The target is a MarR-type helix-turn-helix protein from Actinomycetes, a member of a family of DNA-binding regulators. Its site spans several helices and a loop, mixing hydrophobic and charged side chains.

Target sequence: MARDKLAEQAWEELARAQVALMRRFQDDFRRTEVSMREYDVLFTLSRCPEGTRMRDLSEHVLLTQPGISRLVERMAADGLVSRDGDPGDRRGTVVGLTERGREVLQRAGRSHATAIEDYVGAVLSRDELISLRDIARKLRRAQASE

The starting design is a 67-residue minibinder: SEEEEDLEFLDELEENMLMYLATLKFFYFNAEGDERAEEIAEEIDEAKDFFKEILREVREEIRERYQ

Structure prediction before any mutation:
Amino acid sequence: MARDKLAEQAWEELARAQVALMRRFQDDFRRTEVSMREYDVLFTLSRCPEGTRMRDLSEHVLLTQPGISRLVERMAADGLVSRDGDPGDRRGTVVGLTERGREVLQRAGRSHATAIEDYVGAVLSRDELISLRDIARKLRRAQASE
Amino acid sequence: SEEEEDLEFLDELEENMLMYLATLKFFYFNAEGDERAEEIAEEIDEAKDFFKEILREVREEIRERYQ
């Protein structure tokens, strides 16, 4: 009896669609006012209302040292983050989110929302969007039942 | 060169990981309710830790290859 190929076909299309969409989102992100590495820092700081030490920041972002220190220096020069001495550690640095940095983070979020509409929303009908959401959710939740 | 190609691959891999994380962070900001936001935050942390381990292993492999 021939093996049913429909499950394999569904997985192939889903996997290839994800790759194609992520490449589009990456391309759009490269045209924004911040890099993905800068976005990573801004997001992390948005969750730290009093700021965070440079050492602790490195634990929450993907980029490793010494790249983080150079990135933060450039972001501070651009007014996206603040750098201050750590009152409890003379050699330490506390990094915080500035108002401009928060505005940039929010704009990047709106830009991504637009990209989602352009590449997914405008391509699929309302019924297709509902089906895709529900199907993908079903698959995702089946893996988490462990 | 071969080393330059491997380093370019590593950079592209990191960019893909960053985009995946950025996508989750977008969903975190737009989550309806604290329970969903916390679920997504846990997914962000798990993905980040997994990606860091992958990147550590790839960097070590490249370093050993071109020592």
């Amino acid at each position: 009896m021939a093996r049913d190929k429909l499950a394999e076909q569904a997985w192939e299309e889903l996997a290839r669609a994800q790759v194609a969409l992520m490449r589009r989102f990456q391309d759009d992100f490269r045209r924004t006012e911040v890099s993905m590495r800068e976005y990573d820092v801004l997001f992390t700081l948005s969750r730290c209302p009093e700021g965070t030490r440079m050492r602790d920041l490195s634990e929450h972002v993907l980029l490793t040292q010494p790249g983080i220190s150079r990135l933060v220096e450039r972001m501070a020069a651009d007014g996206l983050v603040s750098r201050d001495g750590d009152p409890g550690d003379r050699r330490g640095t506390v990094v915080g989110l500035t108002e401009r940095g928060r505005e940039v983070l929010q704009r990047a979020g709106r830009s991504h929302a637009t990209a989602i509409e352009d590449y997914v929303g405008a391509v699929l009908s309302r019924d297709e969007l509902i089906s895709l959401r529900d199907i993908a959710r079903k698959l995702r939740r089946a893996q988490a039942s462990e | 060169s071969e080393e330059e190609e491997d380093l370019e691959f590593l950079d592209e891999l990191e960019e893909n990981m960053l985009m995946y994380l950025a996508t989750l962070k977008f969903f975190y900001f737009n989550a309806e309710g604290d329970e969903r936001a916390e679920e997504i935050a846990e997914e962000i942390d798990e993905a980040k830790d997994f990606f860091k381990e992958i990147l550590r292993e790839v960097r070590e492999e490249i370093r050993e290859r071109y020592q």

All structures and binding effects here are computed, not measured. Each mutant is made from, and compared with, the best design so far, called the reference. Residues belong to the binder unless labelled as the target's.

## Mutant 1

Is it true that E14D would leave predicted binding unaffected?

Result: No, binding is predicted to drop. In helix 1, E14 lies against target R37 and forms a salt bridge with it. Aspartate keeps the bridge but loses the packing, so side-chain length may matter as well as charge.

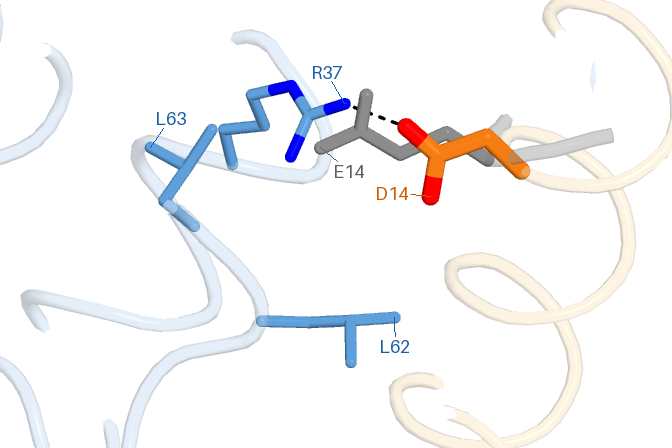
E14D beside target R37, L62 and L63, with the old side chain gray, the new one orange and target residues blue. Only one of the repeated predictions is pictured each time, with dashes for its possible hydrogen bonds; a bond that most other predictions lack is treated as absent in the text.

## Mutant 2

What happens to modelled binding with E15T/Y28I?

Result: Predicted binding gets much weaker. In helix 1, E15 pairs with target R30 and R37, while Y28 rests on target F43. The mutant cannot be placed reliably on the target. Both replacements are shorter and β-branched, which could cost reach and helix stability.

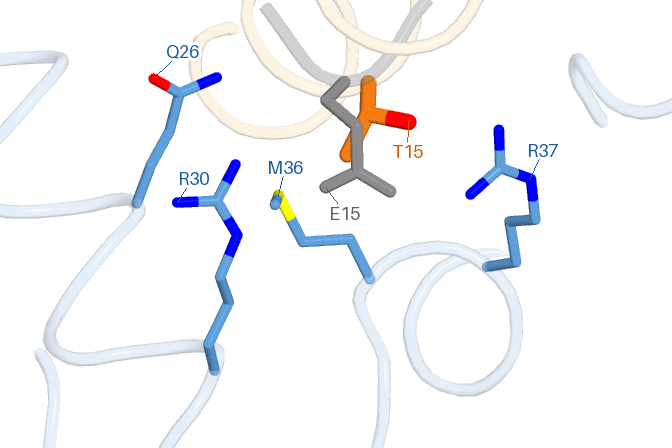
E15T, overlaid on the reference pose, near target Q26, R30, M36 and R37.

## Mutant 3

Is E14W/R59Y predicted to bind more weakly than the reference, or more strongly?

Result: More weakly, the model predicts. Tryptophan adds contacts with target L62 and L63 but cannot form the salt bridge to target R37. In helix 2, position 59 loses a glancing contact with target T64. The added packing may not repay the lost charge.

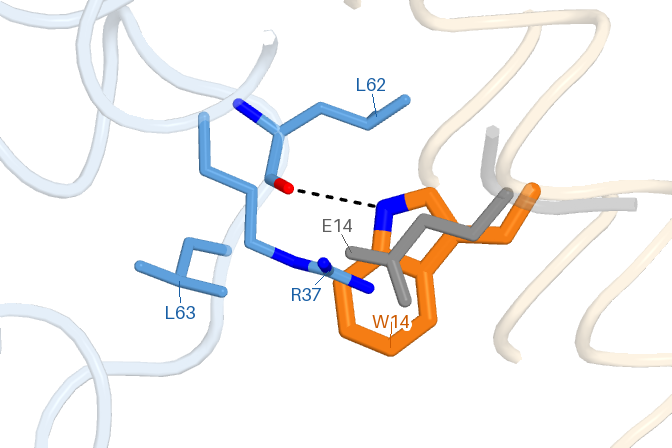
E14W with target R37, L62 and L63.

## Mutant 4

What is the expected outcome of L18Y/F51Q?

Result: Binding is expected to be severely impaired. L18 in helix 1 nestles among target M36, R37, D40 and L62, and F51 in helix 2 grazes target L62. No dependable bound structure emerges. Both substitutions add polar groups, perhaps where burying them is costly.

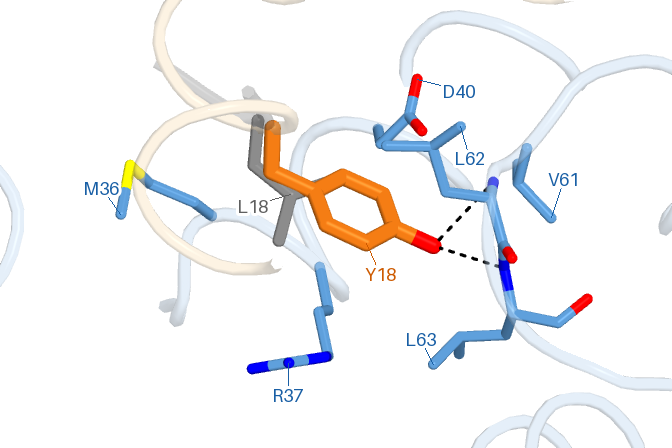
L18Y among target M36, R37, D40 and L62.

## Mutant 5

Does F29D/K48M impair computed binding?

Result: No, predicted binding is about the same. In helix 1, position 29 keeps its contact with target F43 but loses target L105. In helix 2, methionine trades lysine's contacts with target E59 and H60 for hydrophobic packing on target V61 and L62. A loss and a gain may cancel.

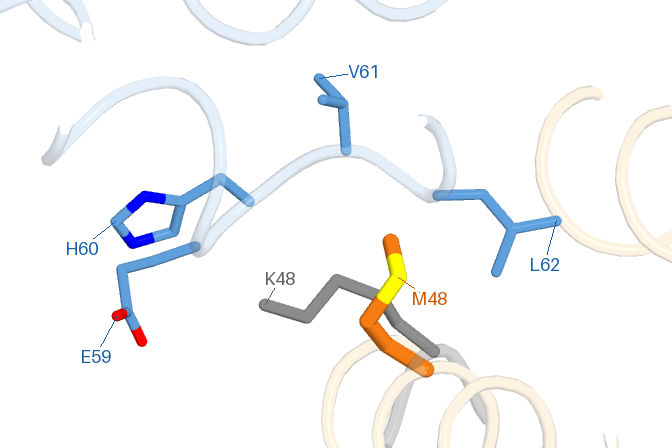
K48M beside target E59, H60, V61 and L62.

## Mutant 6

Is the target expected to be bound less tightly after D11E/K25Q?

Result: No, more tightly in the prediction, and this becomes the reference. In helix 1, position 11 gives up its salt bridge to target R37. Q25 keeps lysine's packing on target Y39 and F43, and hydrogen-bonds to target D40 in place of a salt bridge. K48 now pairs with that aspartate. The rearranged polar network may help, though neither substitution is tested alone.

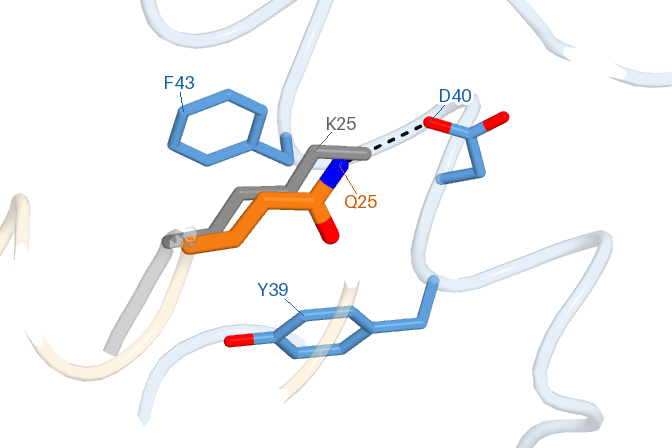
K25Q with target Y39, D40 and F43.

## Mutant 7

Is it true that F29G/L55M would leave predicted binding unaffected?

Result: No, computed binding drops. Glycine has no side chain to cover target F43 and L105, and it tends to destabilize helices. In helix 2, methionine fails to keep leucine's contact with target L62. Either loss could be responsible.

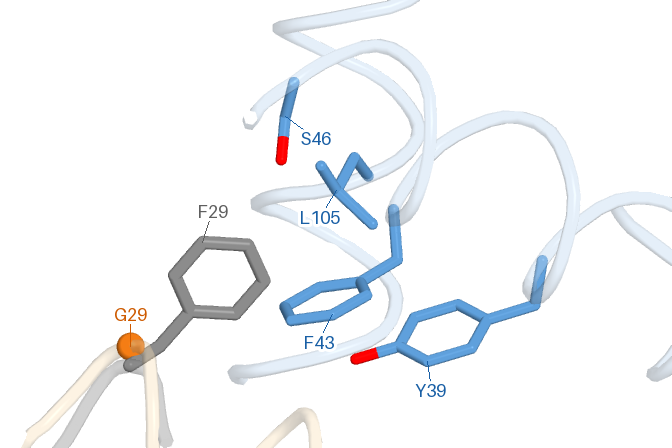
F29G near target F43 and L105.

## Mutant 8

What happens to modelled binding with E15W/M17L?

Result: It is predicted to weaken. W15 lies against target Q26, R30 and M36, without glutamate's salt bridge to target R30 or its hydrogen bond to the target Q26 backbone. Nearby in helix 1, leucine only brushes target L62, which methionine contacts fully. Lost polar bonds and looser packing are both plausible causes.

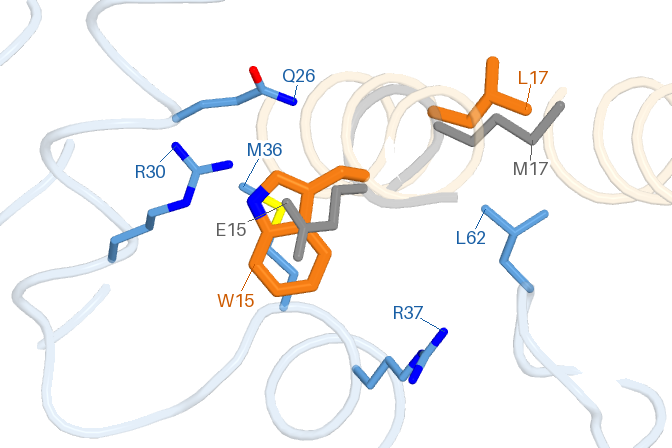
E15W/M17L with target Q26, R30, M36 and L62.

## Mutant 9

Is M17E/F51E predicted to bind more weakly than the reference, or more strongly?

Result: More weakly, as modelled. In the reference, M17 and F51 both pack against target L62, and the glutamates hardly reach it. Charged groups are probably poor partners for this hydrophobic loop residue.

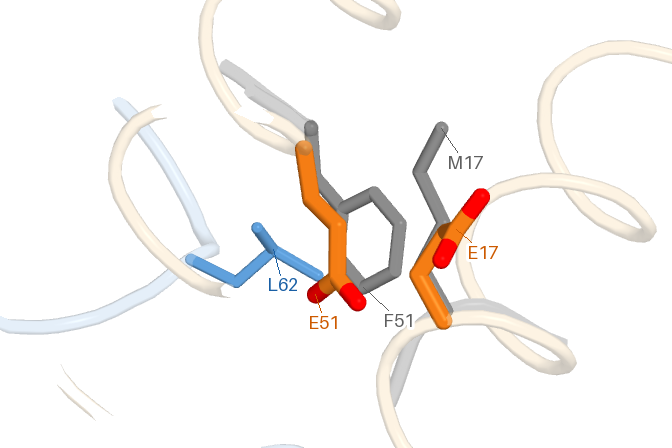
M17E/F51E around target L62.

## Mutant 10

What is the expected outcome of E15Q?

Result: Predicted binding is comparable, and the reference stays. Glutamine retains the packing on target M36 but loses the bonds to target Q26 and R30, while E11 gains a salt bridge to target R37. The charge at position 15 seems dispensable here, possibly because E11 compensates.

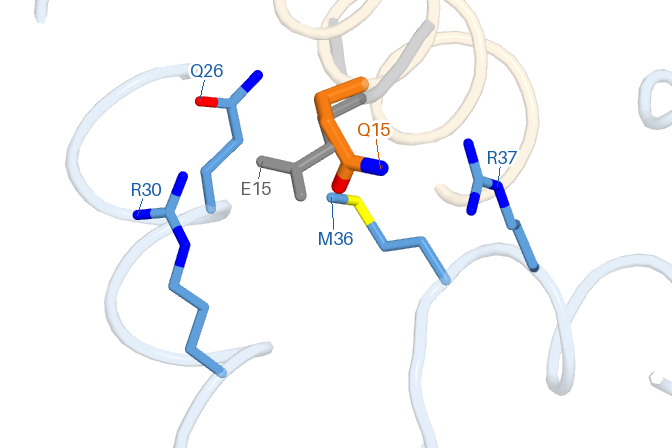
E15Q near target Q26, R30, M36 and R37.

## Mutant 11

Does F29L/R65K impair computed binding?

Result: No, it improves predicted binding, and both substitutions are carried forward. Leucine contacts target F43 and L105 as phenylalanine does, so a ring appears unnecessary. Position 65 in helix 2 has no lasting target contact with either residue. Elsewhere, E14 and L18 gain packing on target L63, and E14 loses its salt bridge. Leucine may fit better, but its effect is not isolated.

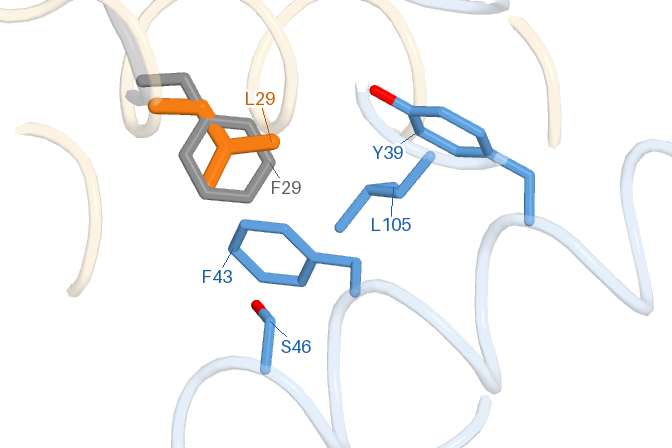
F29L with target F43 and L105.

## Mutant 12

Is the target expected to be bound less tightly after E14Q/F51D?

Result: Yes, less tightly according to the model. Position 14 swaps packing on target L63 for a hydrogen bond to target R37, and D51 keeps little of phenylalanine's contact with target L62. E11 and E15 gain salt bridges to target R37, but these apparently do not offset the reduced packing on the loop.

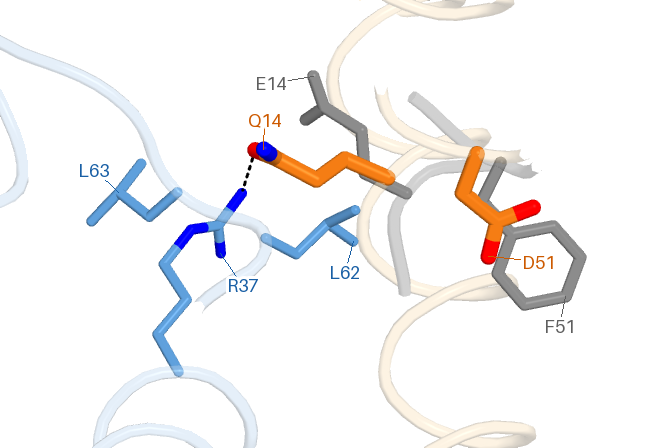
E14Q/F51D with target R37, L62 and L63.

## Mutant 13

Is it true that Q25R/F50E would leave predicted binding unaffected?

Result: No, predicted binding drops sharply. Arginine keeps the packing on target Y39 and F43 and forms a salt bridge with target D40, but contacts with target L63 and L105 disappear elsewhere. Position 50 makes no consistent target contact before or after. Arginine may shift the binder, or a charge replacing F50 may unsettle its fold.

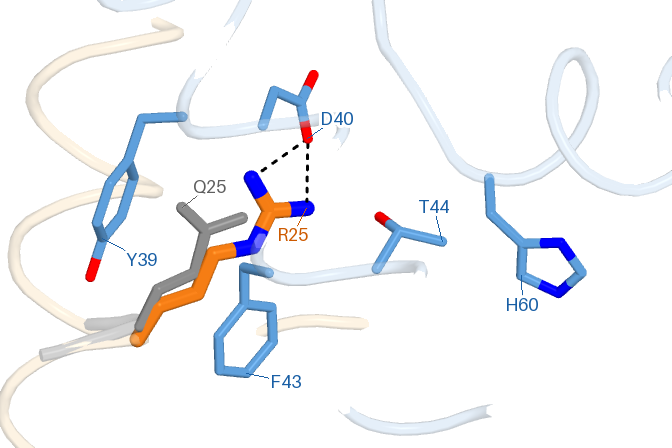
Q25R beside target Y39, D40 and F43.

## Mutant 14

What happens to computed binding with M19Y?

Result: Modelled binding gets weaker. M19 in helix 1 sits among target M22, F25, Q26, F29 and M36. Tyrosine loses the contact with target F29, and E15 loses its hydrogen bond to the target Q26 backbone. Flexible methionine probably fits this largely hydrophobic pocket better than a rigid ring.

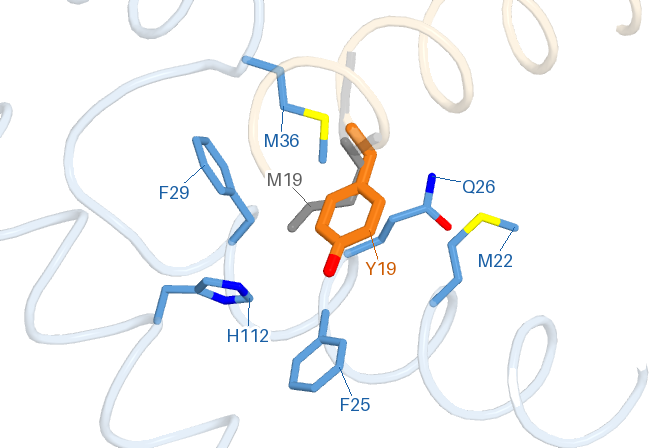
M19Y among target M22, F25, Q26, F29 and M36.

## Mutant 15

Is L29T/L55Y predicted to bind more weakly than the reference, or more strongly?

Result: Far more weakly, by prediction. Short, polar threonine loses target L105 and scarcely meets target F43, while Y55 gives up the contact with target L62. Hydrophobic packing thins on both binder helices, which may explain the size of the drop.

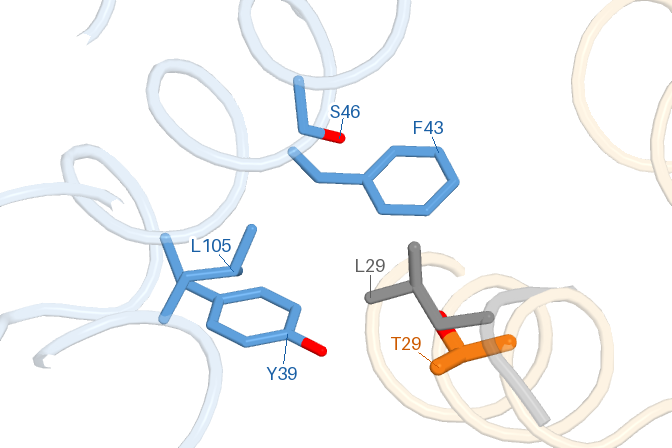
L29T near target F43 and L105.

## Mutant 16

What is the expected outcome of L18F/Y20M?

Result: Binding is expected to be comparable, so neither substitution is kept. F18 preserves leucine's contacts with target M36, R37, L62 and L63. In helix 1, M20 packs more closely on target M22, and T23 gains target H112, but E15 loses target Q26 and M36. A ring evidently fits at position 18, which points to tyrosine's hydroxyl or F51Q as the difficulty in mutant 4.

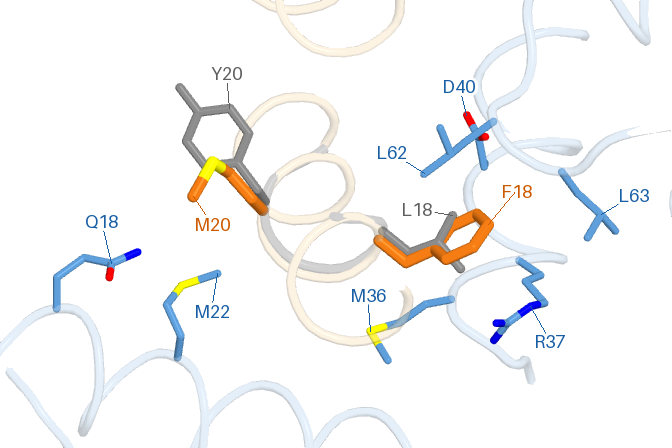
L18F/Y20M with target M22, M36, R37, L62 and L63.

## Mutant 17

Does K48M impair computed binding?

Result: No, it is predicted to improve binding and joins the reference. Lysine's salt bridge to target D40 and hydrogen bond to the target H60 backbone give way to packing on target V61 and L62. Burying these hydrophobic residues seems worth more than the polar bonds. F29D may have masked this benefit in mutant 5, although the reference has since changed.

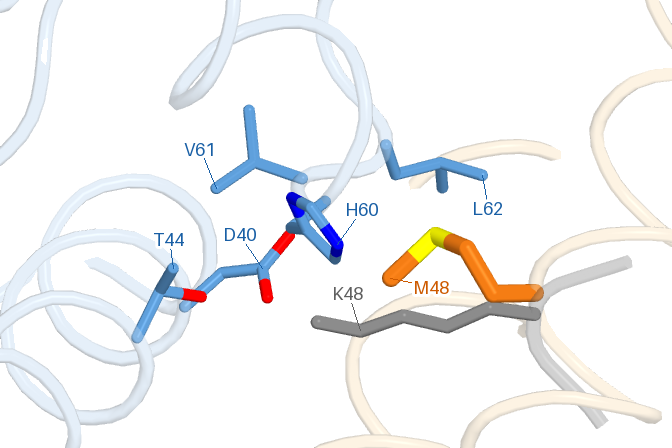
K48M with target D40, H60, V61 and L62.

## Mutant 18

Is the target expected to be bound less tightly after Q25W/I44K?

Result: Yes, much less tightly in the model. Tryptophan keeps glutamine's contacts and adds target R47. In helix 2, position 44 exchanges packing on target F43 for bonds to target D40 and the target H60 backbone, and L29 loses target L105. Crowding by tryptophan or the cost of burying lysine could outweigh the new contacts.

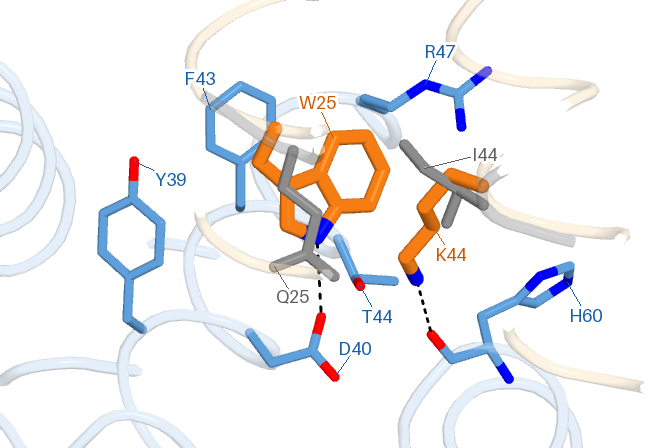
Q25W/I44K with target Y39, D40, F43, R47 and H60.

## What the predictions favor

The best design overall is mutant 17, which carries D11E/K25Q/F29L/K48M/R65K and is predicted to bind far better than the start.

Final sequence: SEEEEDLEFLEELEENMLMYLATLQFFYLNAEGDERAEEIAEEIDEAMDFFKEILREVREEIREKYQ

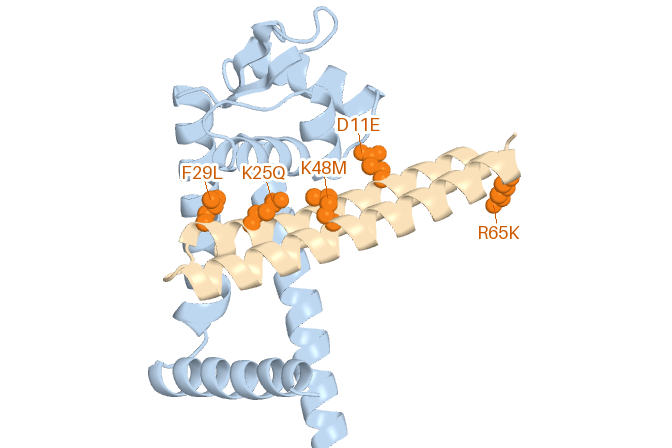
The final complex, with the target pale blue, the binder pale orange and side chains that differ from the start as orange spheres.

The predictions favor hydrophobic side chains on three target patches. Methionine at 19 and leucine or phenylalanine at 18 suit the region around target M36. L29, with Y28 and I44, covers target F43 and extends to target L105. M48, L18, L21 and L55 surround target L62. F26, never varied, adds packing on target G109, H112, A113 and I116.

Among polar positions, the models favor glutamate at 14 beside target R37, glutamate or glutamine at 15, and glutamine at 25 facing target D40. K52, also never varied, hydrogen-bonds to the target backbone at S58 and V61.

The predictions argue against aspartate at 14 and tyrosine at 19. With less certainty, since they come in pairs, they also disfavor glycine or threonine at 29, arginine or tryptophan at 25, polar residues at 17 or 51, and replacing L55. An added salt bridge seldom appears to repay lost hydrophobic packing on this target.